Scientist: How does a small protein grip a surface that mixes aromatic rings, charged side chains and exposed backbone? The target is an RNA 2',3'-cyclic phosphodiesterase from Nitrosomonas, and the binder is a 64-residue minibinder.

Target: MSSVAPSVRLFFALWPQEAVRKQLARLARRIADQCAGRCVRPENLHLTLAFIGEVDSSVVPILRQAGSAIHRTSFDLLLDKLHCWGKGSIIAAGVSQPCGELTVLVQDLRNQLSAAGVRYDTVKFVPHVTLVRNAKREPEQKHFPETIPPVAWAADRWSLVQSRPTPYGSAYQSFADWALASQDFDEHHRA

Starting binder: MKFTKEEVEEMVKEVGEELIEDEIREELIERVSKSDNPKNMAWAFLRQYPMDEIAEKLVKLLSQ

This is the structural model for those sequences.
Amino acid sequence: MSSVAPSVRLFFALWPQEAVRKQLARLARRIADQCAGRCVRPENLHLTLAFIGEVDSSVVPILRQAGSAIHRTSFDLLLDKLHCWGKGSIIAAGVSQPCGELTVLVQDLRNQLSAAGVRYDTVKFVPHVTLVRNAKREPEQKHFPETIPPVAWAADRWSLVQSRPTPYGSAYQSFADWALASQDFDEHHRA
Amino acid sequence: MKFTKEEVEEMVKEVGEELIEDEIREELIERVSKSDNPKNMAWAFLRQYPMDEIAEKLVKLLSQ
């Protein structure tokens, strides 16, 4: 069976290691209990770097090349804030202070996409990890904490990901993966 | 295909403007109405506030 016009929905994202994923899932459960919302499944927890959208599958090699041209090192994220969007229906973890390394990674990615002629949206980048959807008891505006005990995330990998709808929510499939190299390796290895 | 600002505004009212903060709604309307790829703009913009369900509804209207 052949597909006549294959279209794929794509985005680039950071993926948390298992320890960070478990911390975020625990936080999501606590919040969901308070607001009668639905937790994002632990395997779906991520931080989007750039949303590409629905594109012809012939664009995938171009996107792989764009990502492969980026050479950045690992960095620490500190998720210490909650966003409440959709008039209380969506709760996400975010950052109270900009992370310069994350900003540079996103800008590098945007530059590569532009150089490749790939259309993407130039909306302001607001880093976040969605934790809870469909919250039914909107937290009182001043009752919901804007700051949280930090979740530390040593970002060490990112991916080009396909999003596909399923009866059980979104399914994500990696089309390419990249490592963020360790900064400390060279100096410790010499000793 | 482009849509006028008024056309986008009506579509946004239909898909649940009561679930979109005023500042976000105003920028959404502006960006989508100026875009020569309004479906992709709607997705990209609304996912930043992870309003995925609203984005799906709006994209359906933009496809009609």

Colleague: It has to cover greasy patches while giving buried polar groups partners. All structures and binding changes here are computed, not measured. Each variant is compared with the reference, the best design so far.

Scientist: Is R47H, in binder helix 3, worth synthesizing for tighter binding?

Colleague: Likely yes; it is predicted to bind better and becomes the reference. Arginine rests against target F51. Histidine keeps that contact and also touches and hydrogen-bonds to target T48, so a compact polar ring seems to suit this spot. Binder N40 also gains a hydrogen bond to target D121.

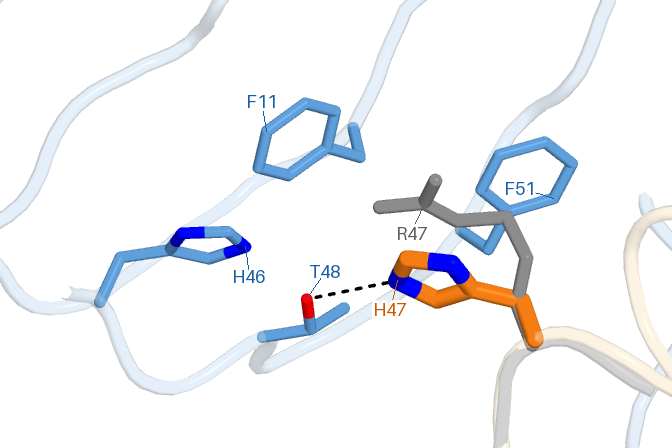
R47H near target F11, H46, T48 and F51, with the old side chain gray, the new one orange and target residues blue. Throughout, dashed lines are the polar contacts of just the one model drawn; the text counts only contacts that most of the models share.

Scientist: Up, down or flat for D52G, in helix 4?

Colleague: Down, in the prediction. Aspartate forms a salt bridge with target R133, which glycine hardly reaches. Binder H47 also loses target T48. The missing charge pair probably outweighs the contacts gained elsewhere.

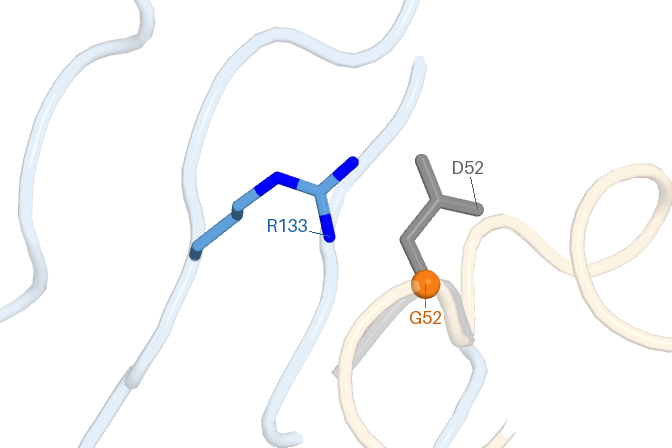
D52G beside target R133.

Scientist: Does E56D, in the same helix, retain less affinity than the reference?

Colleague: Yes, less is predicted. Glutamate only grazes target P165, while the shorter aspartate makes a salt bridge with target R9. That looks favorable, so the contacts don't explain the loss.

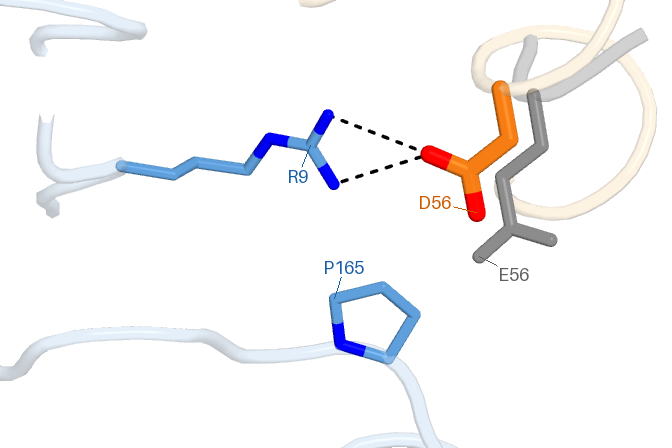
E56D with target R9 and P165.

Scientist: Would A44I, in helix 3, compromise the hold?

Colleague: Unlikely; the modelled hold tightens, and this becomes the reference. Alanine touches target F51, whereas isoleucine lies against target Y120, D121 and V123. The larger hydrophobic side chain plausibly fills space along that loop, although binder M41 gives up a backbone hydrogen bond to target D121.

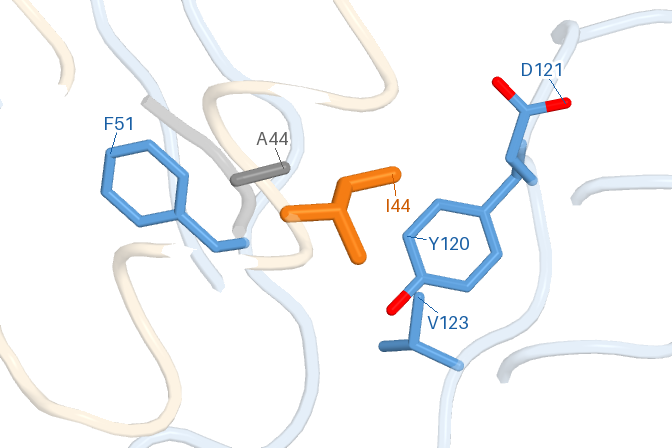
A44I among target F51, Y120, D121 and V123.

Scientist: What's the likely effect of E21Y with I24Y?

Colleague: A large predicted loss. Binder E21, in a loop, lies against target W85, G86 and K87 and hydrogen-bonds to the backbone of the last two. Binder I24, in helix 2, just brushes W85. With both tyrosines, the binder has no reliable placement, and neither mutation can be blamed alone.

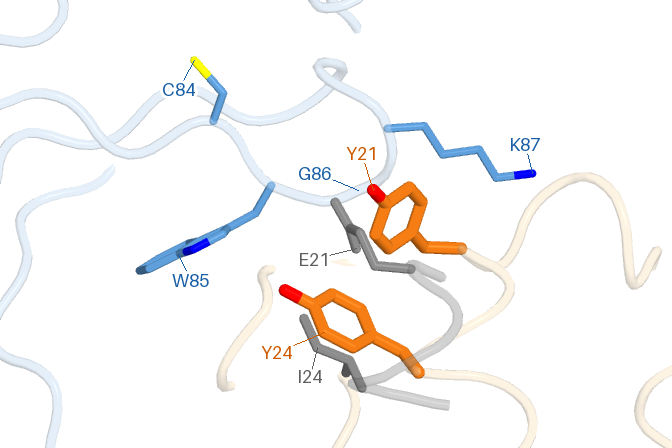
E21Y and I24Y near target C84, W85, G86 and K87.

Scientist: Is the loop mutation M51W worth making?

Colleague: No, it is predicted to bind far worse. Methionine sits at the margin of target W85, G86 and I90, and with tryptophan the docking becomes uncertain. Perhaps a rigid double ring cannot fit where a flexible chain does.

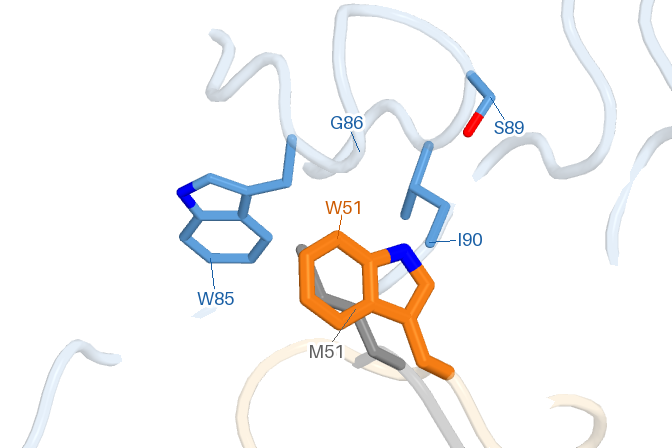
M51W near target W85, G86, S89 and I90.

Scientist: Which way does binding go with N37K plus M41N?

Colleague: Sharply down, by prediction. Binder N37, in a loop, scarcely meets target R119, while M41 in helix 3 leans on target D121. The variant has no dependable bound arrangement. Lysine might repel R119, or asparagine might sacrifice methionine's packing, but the two effects can't be separated.

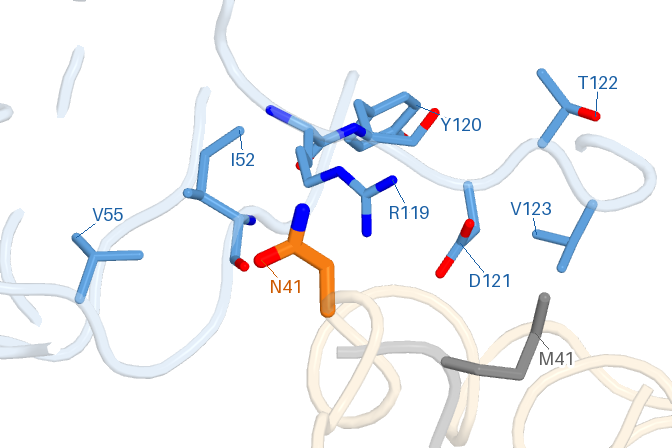
M41N, laid onto the earlier design's pose, with target I52, V55, R119, Y120, D121, T122 and V123.

Scientist: Does pairing the loop mutations D36E and P50A leave less affinity?

Colleague: No, it is predicted to hold more, and both carry forward into the reference. Binder D36 has no consistent partner at this stage, whereas the longer glutamate forms a salt bridge with target R119. Alanine gives up proline's contacts with target I90 and H128 but keeps W85, T130 and the backbone hydrogen bond to R133. Binder Q48 also gains a hydrogen bond to the backbone of target V126. Either mutation, or both, could account for the gain.

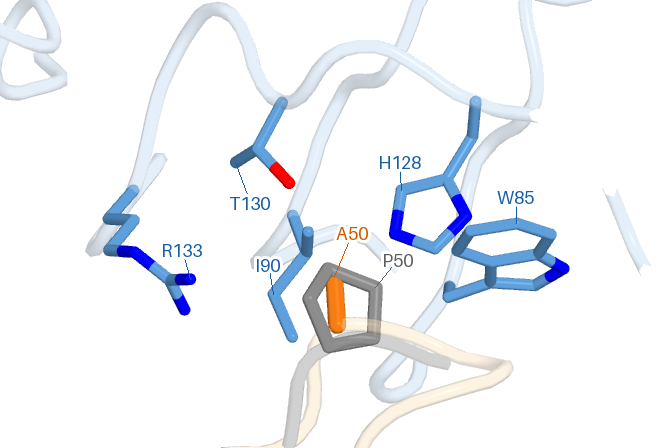
P50A with target W85, I90, H128, T130 and R133.

Scientist: Would E21L weaken the grip?

Colleague: Yes, the predicted weakening is large. Leucine cannot replace glutamate's hydrogen bonds to the backbone of target G86 and K87, and it only skims W85. The tyrosine pair also removed this glutamate, so its carboxylate probably anchors the binder to that loop.

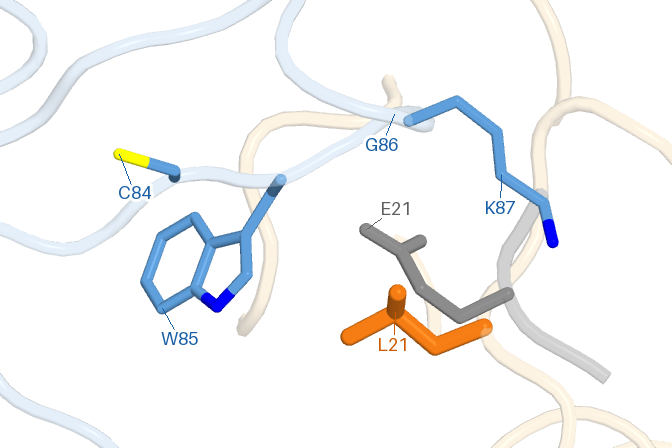
E21L near target C84, W85, G86 and K87.

Scientist: What should I expect from Y49M, in helix 3?

Colleague: Likely a large loss in binding. Tyrosine sits against target W85, and with methionine no convincing complex emerges. A broad aromatic face may support that tryptophan in a way a thin, flexible chain cannot.

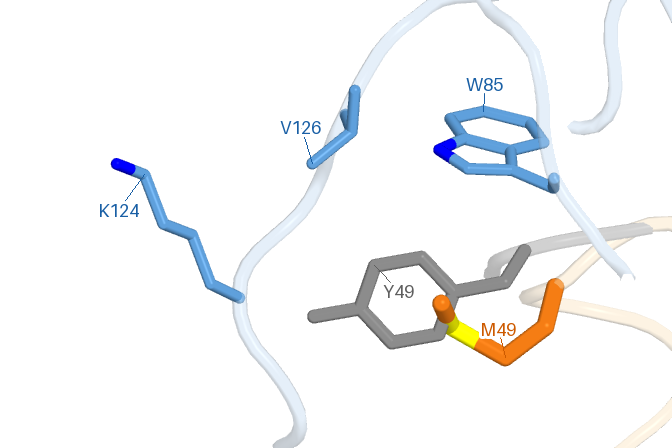
Y49M with target W85, K124 and V126.

Scientist: Does the loop mutation L19W merit synthesis?

Colleague: Probably not; predicted binding is about the same, so the reference stays. Leucine lightly brushes target G86 and K87, while tryptophan reaches target S89 and R137. Those contacts may be too peripheral to add much.

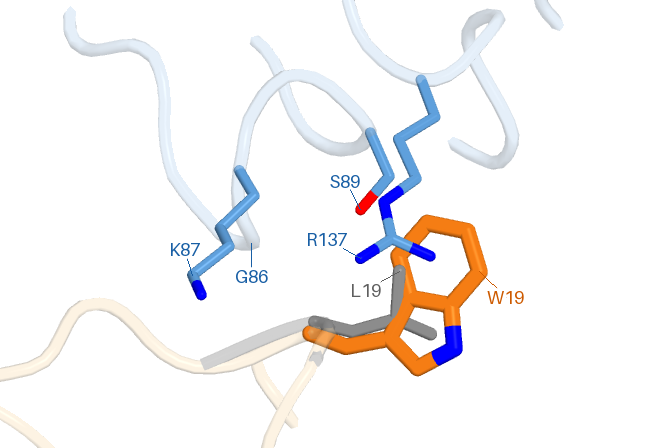
L19W near target G86, K87, S89 and R137.

Scientist: Up, down or flat for N37D with Q48N?

Colleague: Down, as modelled. Binder N37 has no lasting contact, while aspartate touches target R119. In helix 3, Q48 meets target V123 and hydrogen-bonds to the V126 backbone. Asparagine keeps both, packs against V126 and adds a bond to the target's K124 backbone. However, binder D52 loses its salt bridge with target R133. That may be the cost, though neither mutation is isolated.

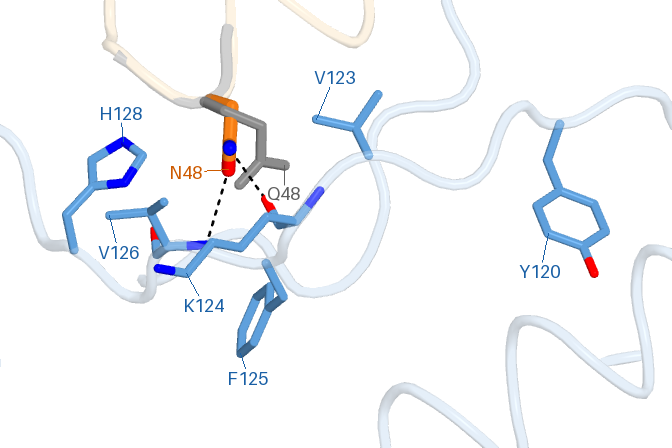
Q48N with target Y120, V123, K124, F125, V126 and H128.

Scientist: Does W43Y, in helix 3, retain less affinity?

Colleague: Yes, the prediction is weaker. Tryptophan spans target R9 and F51. Tyrosine keeps F51 but trades R9 for target G53 and E54, and binder Q48 loses its bond to the V126 backbone. The larger ring may be better at covering both arginine and phenylalanine.

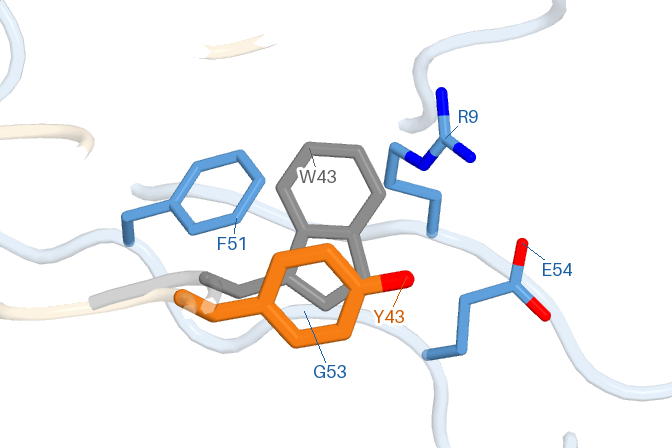
W43Y with target R9, F51, G53 and E54.

Scientist: Would E18D with M41V compromise the hold?

Colleague: Yes, it is expected to loosen. At binder loop position 18, either acid only grazes target K87. M41 now spans target D121 and V123, but the shorter valine reaches only D121. Binder N40 and W43 gain contacts, yet the lost reach may matter more. The pairing leaves that unproven.

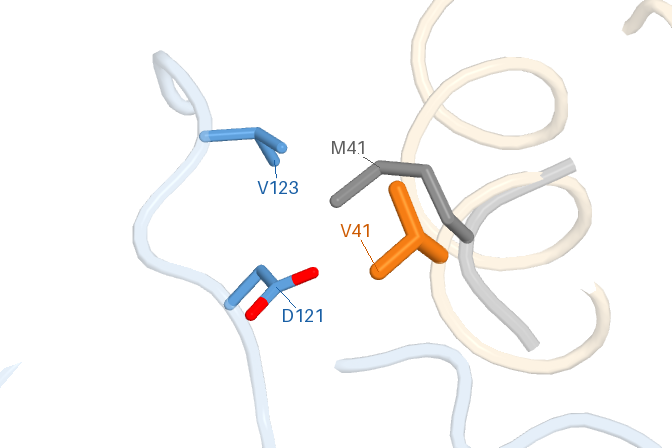
M41V beside target D121 and V123.

Scientist: And the likely effect of E18L?

Colleague: No real change is predicted, and the reference stays. Leucine, like glutamate, makes only glancing contact with target K87, so the charge here seems to contribute little.

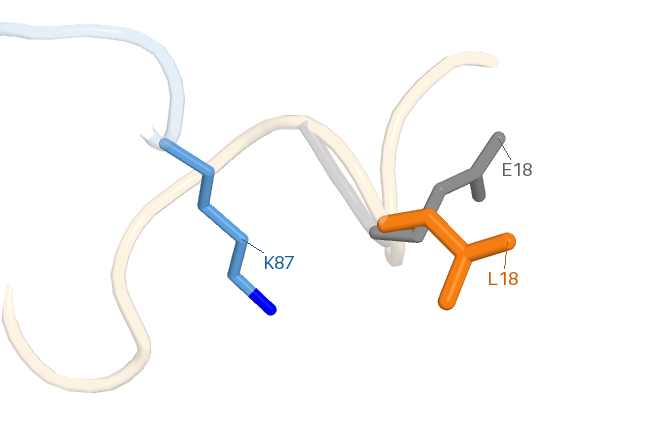
E18L beside target K87.

Scientist: Which design comes out best overall?

Colleague: The one carrying R47H, A44I, D36E and P50A. It is predicted to bind far better than the start, with a confidently modelled interface.

Final binder: MKFTKEEVEEMVKEVGEELIEDEIREELIERVSKSENPKNMAWIFLHQYAMDEIAEKLVKLLSQ

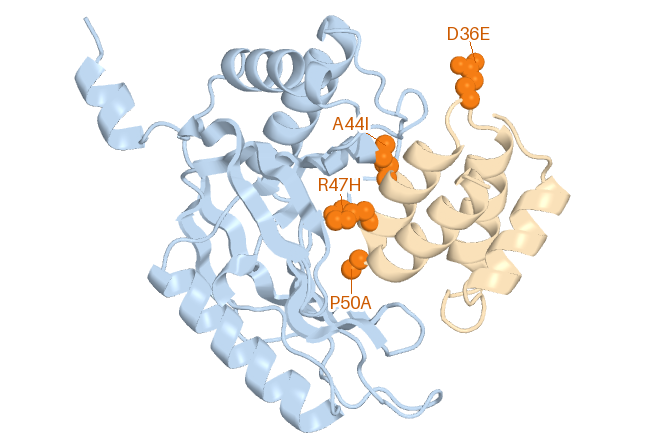
The whole final complex, with the target pale blue, the binder pale orange and side chains that differ from the start as orange spheres.

Scientist: So what does this target want from a binder?

Colleague: The predictions favor a mostly hydrophobic and aromatic face on binder helix 3. That means W43 across target R9 and F51, I44 against Y120 and V123, Y49 against W85, and a compact polar ring, H47, at T48 and F51. With less certainty, they favor keeping the binder's long M41 and its Q48 along the target stretch from D121 to V126.

Around that face they favor acids: binder E21 at the backbone of target G86 and K87, D52 at R133, and E56, which pairs with R9 in the final model. Binder E36 at target R119 and the small A50 near W85 and T130 are supported only as a pair.

Binder positions 18 and 19 look tolerant. The predictions argue against removing the carboxylate at 21 or 52, shortening 56, shrinking the ring at 43, losing it at 49, or putting tryptophan at 51.